Designing a minibinder against restriction endonuclease subunit S

A protein surface that mixes hydrophobic and charged side chains poses a double problem: a binder must cover the nonpolar patches while leaving each charge either water or a partner. This largely helical site on restriction endonuclease subunit S from Cyanophyceae is such a surface, with leucines and aromatic rings lying among lysines, arginines and a glutamate.

Target sequence: MQIKVEIPDELAFRLSPLQDQLPQILELGLREWNAIGQSGFSGLAEVLEFLANLPSSEEILALKPSETLQQQITSLLEKNRTVGLTTEEERLWQQYEYIEHLVRMAKAKALLKLKALS

Starting binder, 72 residues: MSEEERRRELEEFMREGVRFVVEKIGFDDPEEMEENRAAIVEIFFIFRAPDYSEEEMERAFRRAVREYFESR

All structures and binding outcomes here were predicted, with no experimental measurements behind them. The starting design, which served as the first lead, met the target through helix 1, helix 2 and the loop between them. Each variant was made from the current lead and compared with it.

1. With F27V/N36E, the predicted interaction was essentially undisturbed. In the binder's loop, Phe27 had rested against target Leu111 and Leu112, whereas the smaller valine made no lasting contact. On helix 2, Glu36 formed a salt bridge with target Lys115, which asparagine had only grazed. The loss and gain may have cancelled, or both may have mattered little. Neither substitution was kept.

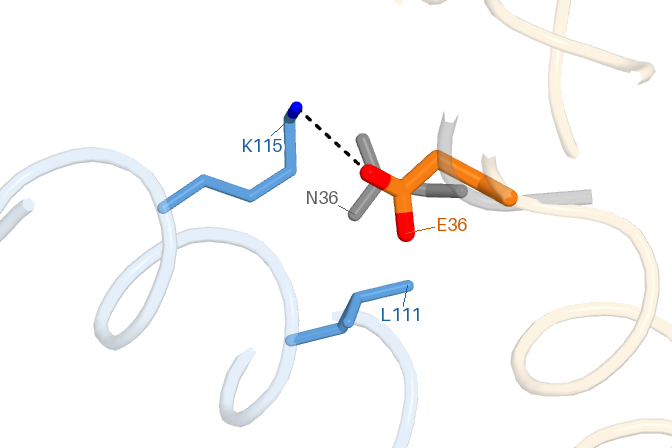
N36E near target Leu111 and Lys115, with the old side chain gray, the new one orange and target residues blue. Dashes in these pictures mark polar contacts in a single prediction; the discussion ignores those that don't recur across predictions.

2. Predicted affinity after N36I/F47V was reduced. On binder helix 2, Asn36 had been peripheral, but Phe47 had nestled among target Phe41, Pro65, Leu69, Ile73, Tyr96, Ile99 and Glu100, with a backbone hydrogen bond to Gln70. Valine probably could not fill that pocket, although the variant had no reliable pose and neither substitution was tested alone.

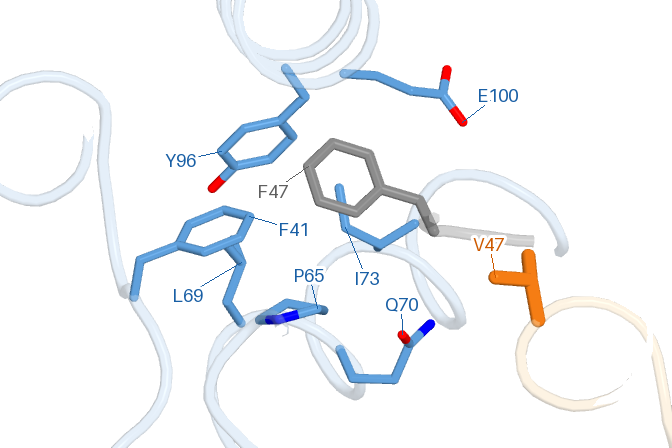
F47V laid onto the earlier design's pose, among target Phe41, Pro65, Leu69, Gln70, Ile73, Tyr96 and Glu100.

3. Against the current lead, E32A was predicted to leave binding about the same. Glu32 on binder helix 2 had only brushed target Lys115, and alanine found no steady partner. The glutamate apparently contributed little, and the lead stayed as it was.

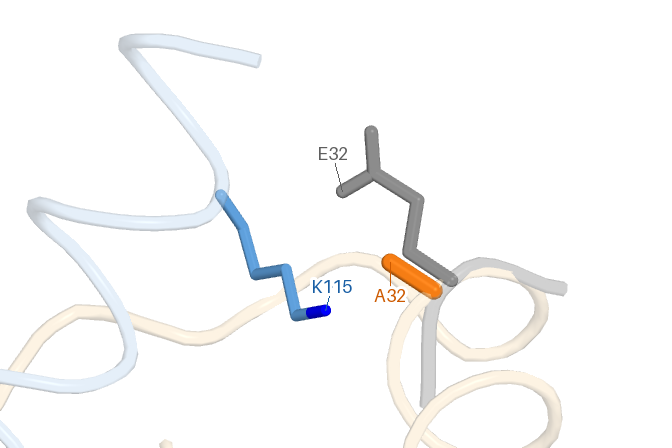
E32A beside target Lys115.

4. The binder with I25V was expected to hold the target about as avidly as the current lead. Ile25 on helix 1 had lain against target Met105, Ala108, Lys109 and Leu112. Valine, also branched and nonpolar, may have served similarly, but its placement was uncertain. It was not carried forward.

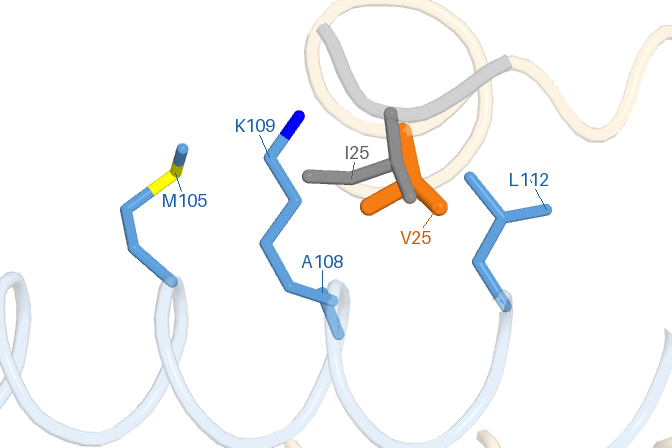
I25V with target Met105, Ala108, Lys109 and Leu112.

5. The K24I variant looked, in the prediction, like a step backward. Lys24 on binder helix 1 had scarcely reached target Lys109, and the variant could not be placed with confidence, so the contacts did not explain the loss.

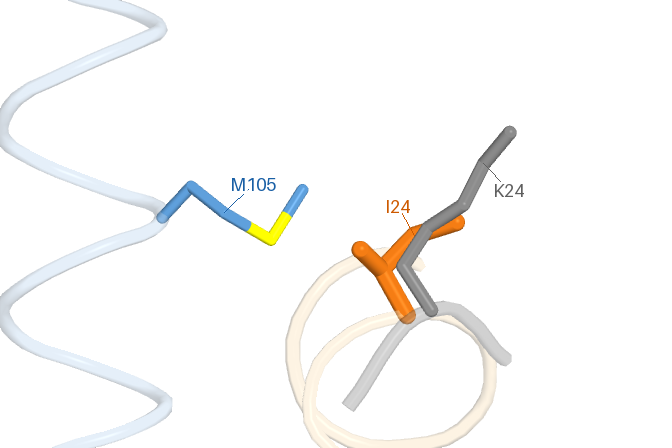
K24I laid onto the earlier design's pose, near target Met105.

6. Swapping in F44I gave a far stronger predicted binder, which became the current lead. Position 44 on helix 2 kept its backbone hydrogen bond to target Arg104. Elsewhere, binder Phe20 gained contact with target His101, and binder Ile46 exchanged target Glu100 for Pro65. Replacing the bulky ring may therefore have helped indirectly, by letting both helices settle against the target.

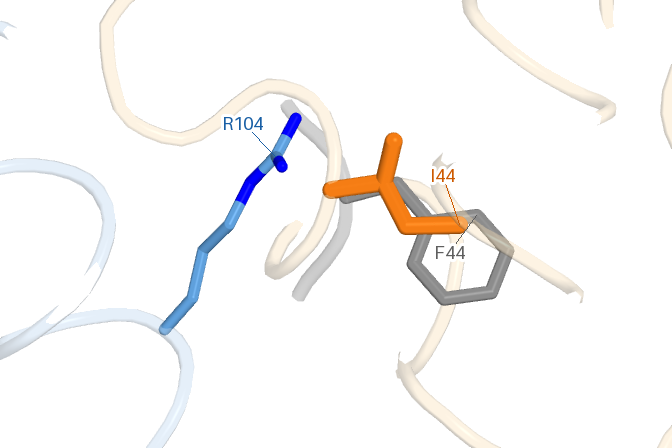
F44I beside target Arg104.

7. Due to F20T/R48H, the modelled interaction was severely undermined. Phe20 on binder helix 1 had covered target His101, Arg104 and Met105. Arg48 on helix 2 had touched target Leu77 and Trp93 and formed a salt bridge with Glu100. Threonine lacks the broad ring, and histidine lacks arginine's reach and dependable charge. Either loss could have mattered, but no trustworthy pose emerged.

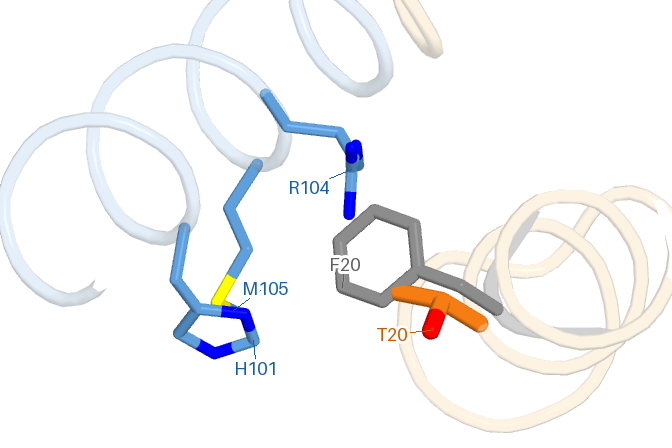
F20T with target His101, Arg104 and Met105.

8. Computed affinity after E32D/D51E was improved, and both substitutions entered the lead. Binder Asp32 made a salt bridge with target Lys115, which the longer glutamate had hardly touched. In a binder loop, Glu51 paired with target Arg81, where aspartate had lacked a stable contact, and neighbouring Pro50 met target Gln70. Both substitutions preserved charge, suggesting that carboxylate placement mattered, though their separate contributions remained unknown.

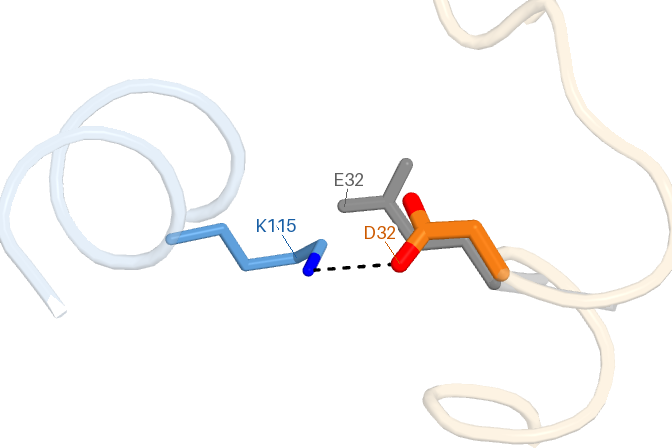
E32D beside target Lys115.

9. Against the current lead, A39W was predicted to make a poorer binder. Ala39 on helix 2 had sat against target Leu111, and tryptophan kept that contact while adding Leu61. The extra contact did not account for the decline; perhaps the large ring fitted awkwardly where a methyl group had sufficed.

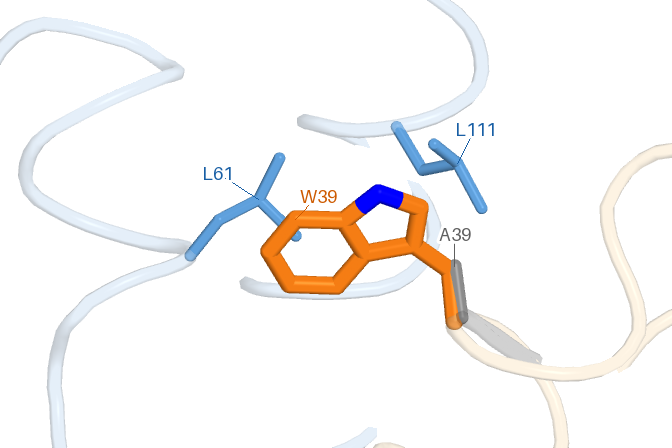
A39W with target Leu61 and Leu111.

10. The binder with F20L/I46G was expected to bind far less avidly than the current lead. Its Leu20 retained target Arg104 but lost His101 and Met105. On helix 2, Gly46 gave up isoleucine's packing against target Pro65, Val103 and Lys107, and binder Glu16 also lost its salt bridge to target Arg104. Reduced nonpolar coverage at both substituted positions was a plausible cause, possibly compounded by glycine's tendency to loosen helices.

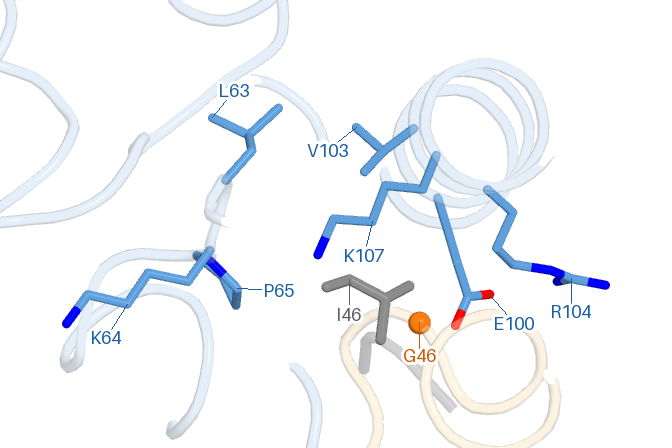
I46G among target Leu63, Lys64, Pro65, Glu100, Val103, Arg104 and Lys107.

11. The V21F variant looked like an improvement in predicted binding and became the current lead. Val21 on helix 1 had barely reached target Ala108, whereas phenylalanine packed against it. Alanine's small side chain presumably left room for the ring. The gain came despite some lost contacts, including that of binder Ile43 with the same alanine.

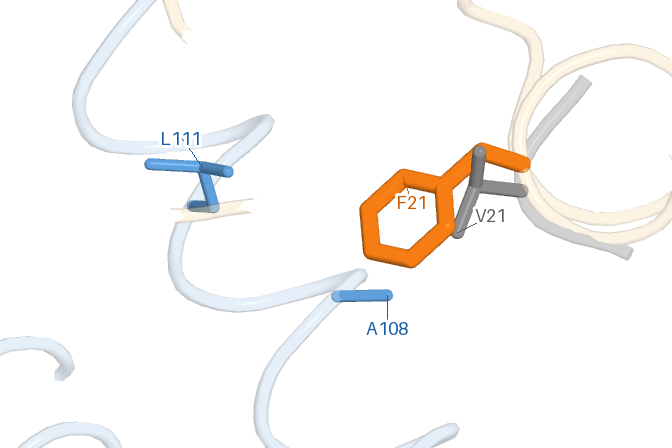
V21F with target Ala108 and Leu111.

12. Swapping in I25Y left a weaker predicted binder. Tyrosine kept isoleucine's contacts with target Ala108 and Leu112 and added Lys109, but binder Phe20 lost its hold on target Arg104 and Met105. Extra bulk at one point on helix 1 may have disturbed more valuable packing at another.

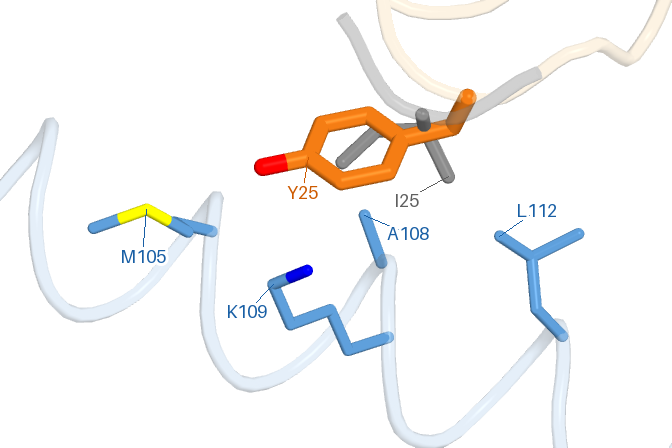
I25Y with target Met105, Ala108, Lys109 and Leu112.

13. Due to F21L/D32K, the computed interaction was undermined. Binder Leu21 only skimmed target Ala108, where the ring had packed. Binder Lys32 lost aspartate's salt bridge and lay loosely near target Lys115, Ala116 and Leu117. Shorter reach at one position and like charges at the other could each have contributed.

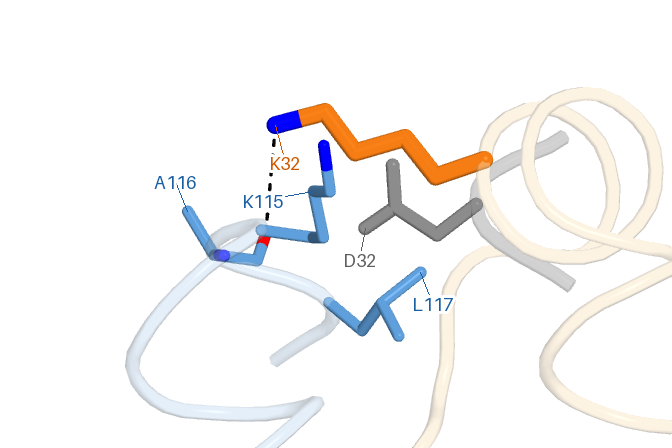
D32K near target Lys115, Ala116 and Leu117.

14. Predicted affinity after E9R/I44D was reduced. Glu9 on binder helix 1 had formed a salt bridge with target Arg81, while arginine found no steady partner. Binder Asp44 made a salt bridge to target Arg104 in place of the backbone hydrogen bond. The new pair evidently did not cover the losses, perhaps because moving a carboxylate out of water is costly.

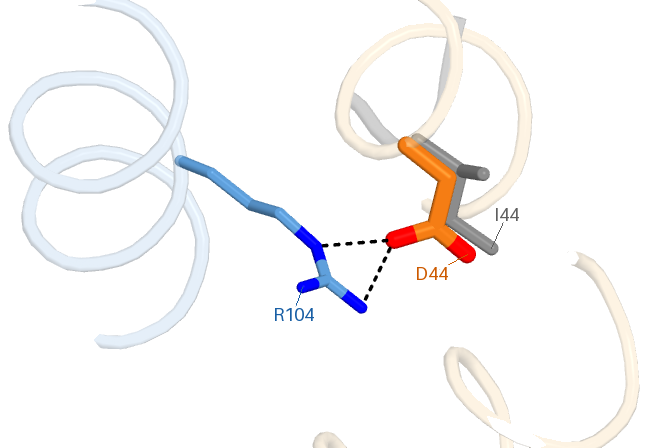
I44D beside target Arg104.

15. Against the current lead, E9D/F20Y was predicted to bind more poorly. The binder's shorter Asp9 no longer bridged to target Arg81, and its Tyr20 lay against target His101 instead of Arg104 and Met105. Although both substitutions were conservative, either a missing methylene or an added hydroxyl may have spoiled the fit.

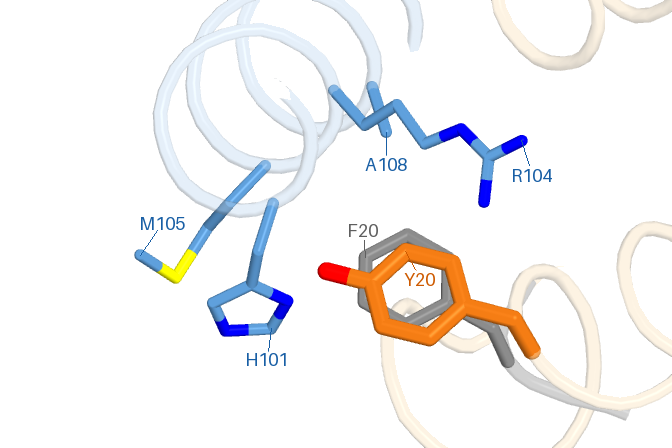
F20Y with target His101, Arg104, Met105 and Ala108.

16. The binder with F27I was expected to bind about as avidly as the current lead. Its loop residue Phe27 had touched target Leu111, Leu112 and Lys115, while isoleucine kept only Leu112. Binder Asp32 lost its bridge to Lys115, and binder Ile25 regained target Met105. Neither the ring nor that bridge seemed indispensable, and the lead was retained.

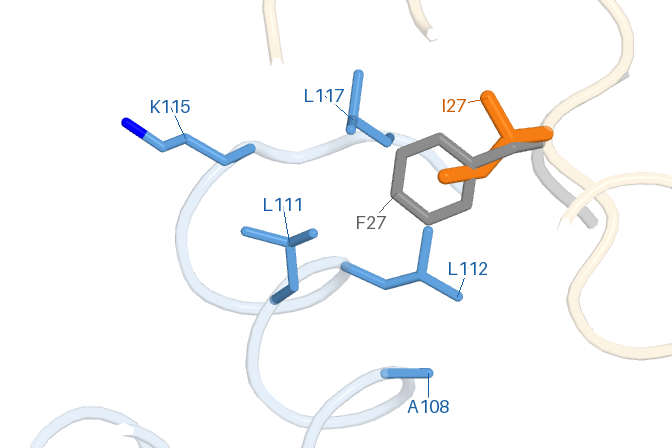
F27I among target Ala108, Leu111, Leu112, Lys115 and Leu117.

The best design overall carried V21F/E32D/F44I/D51E. It was predicted to bind far better than the start, with a confidently modelled interface.

Final sequence: MSEEERRRELEEFMREGVRFFVEKIGFDDPEDMEENRAAIVEIIFIFRAPEYSEEEMERAFRRAVREYFESR

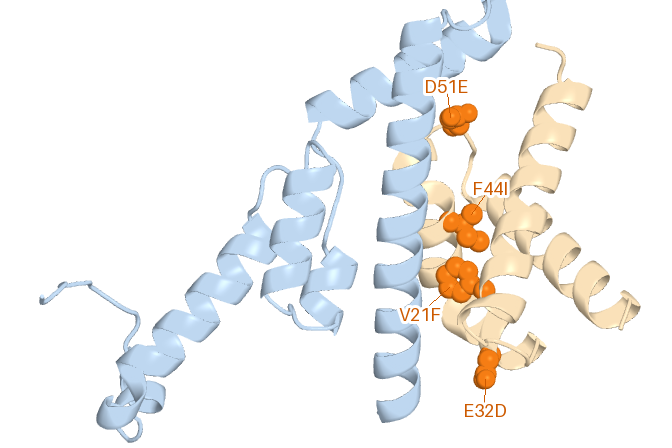
The whole final complex, with the target pale blue, the binder pale orange and side chains that differ from the start as orange spheres.

For this target, the predictions favored a hydrophobic centre with closely matched side-chain sizes. On binder helix 2, this meant Phe47 in the pocket around target Phe41 and Tyr96, Ile46 against Pro65, Ile43 along Arg104, Lys107 and Leu111, and isoleucine at position 44. On helix 1, it meant Phe20 over target Arg104 and Met105, Phe21 against Ala108, and a modest aliphatic residue at position 25. Single substitutions supported Ile44 and Phe21, whereas the case for Phe20, Ile46 and Phe47 rested on paired changes.

Around that centre, the predictions favored acids of suitable length, with binder Glu9 and Glu51 facing target Arg81 and, less critically, binder Asp32 facing target Lys115. Binder position 27 tolerated smaller nonpolar residues. The predictions disfavored large rings at binder positions 25 and 39, isoleucine at 24, and variants that shrank the hydrophobic residues at 20, 46 or 47 or turned the peripheral acids into bases.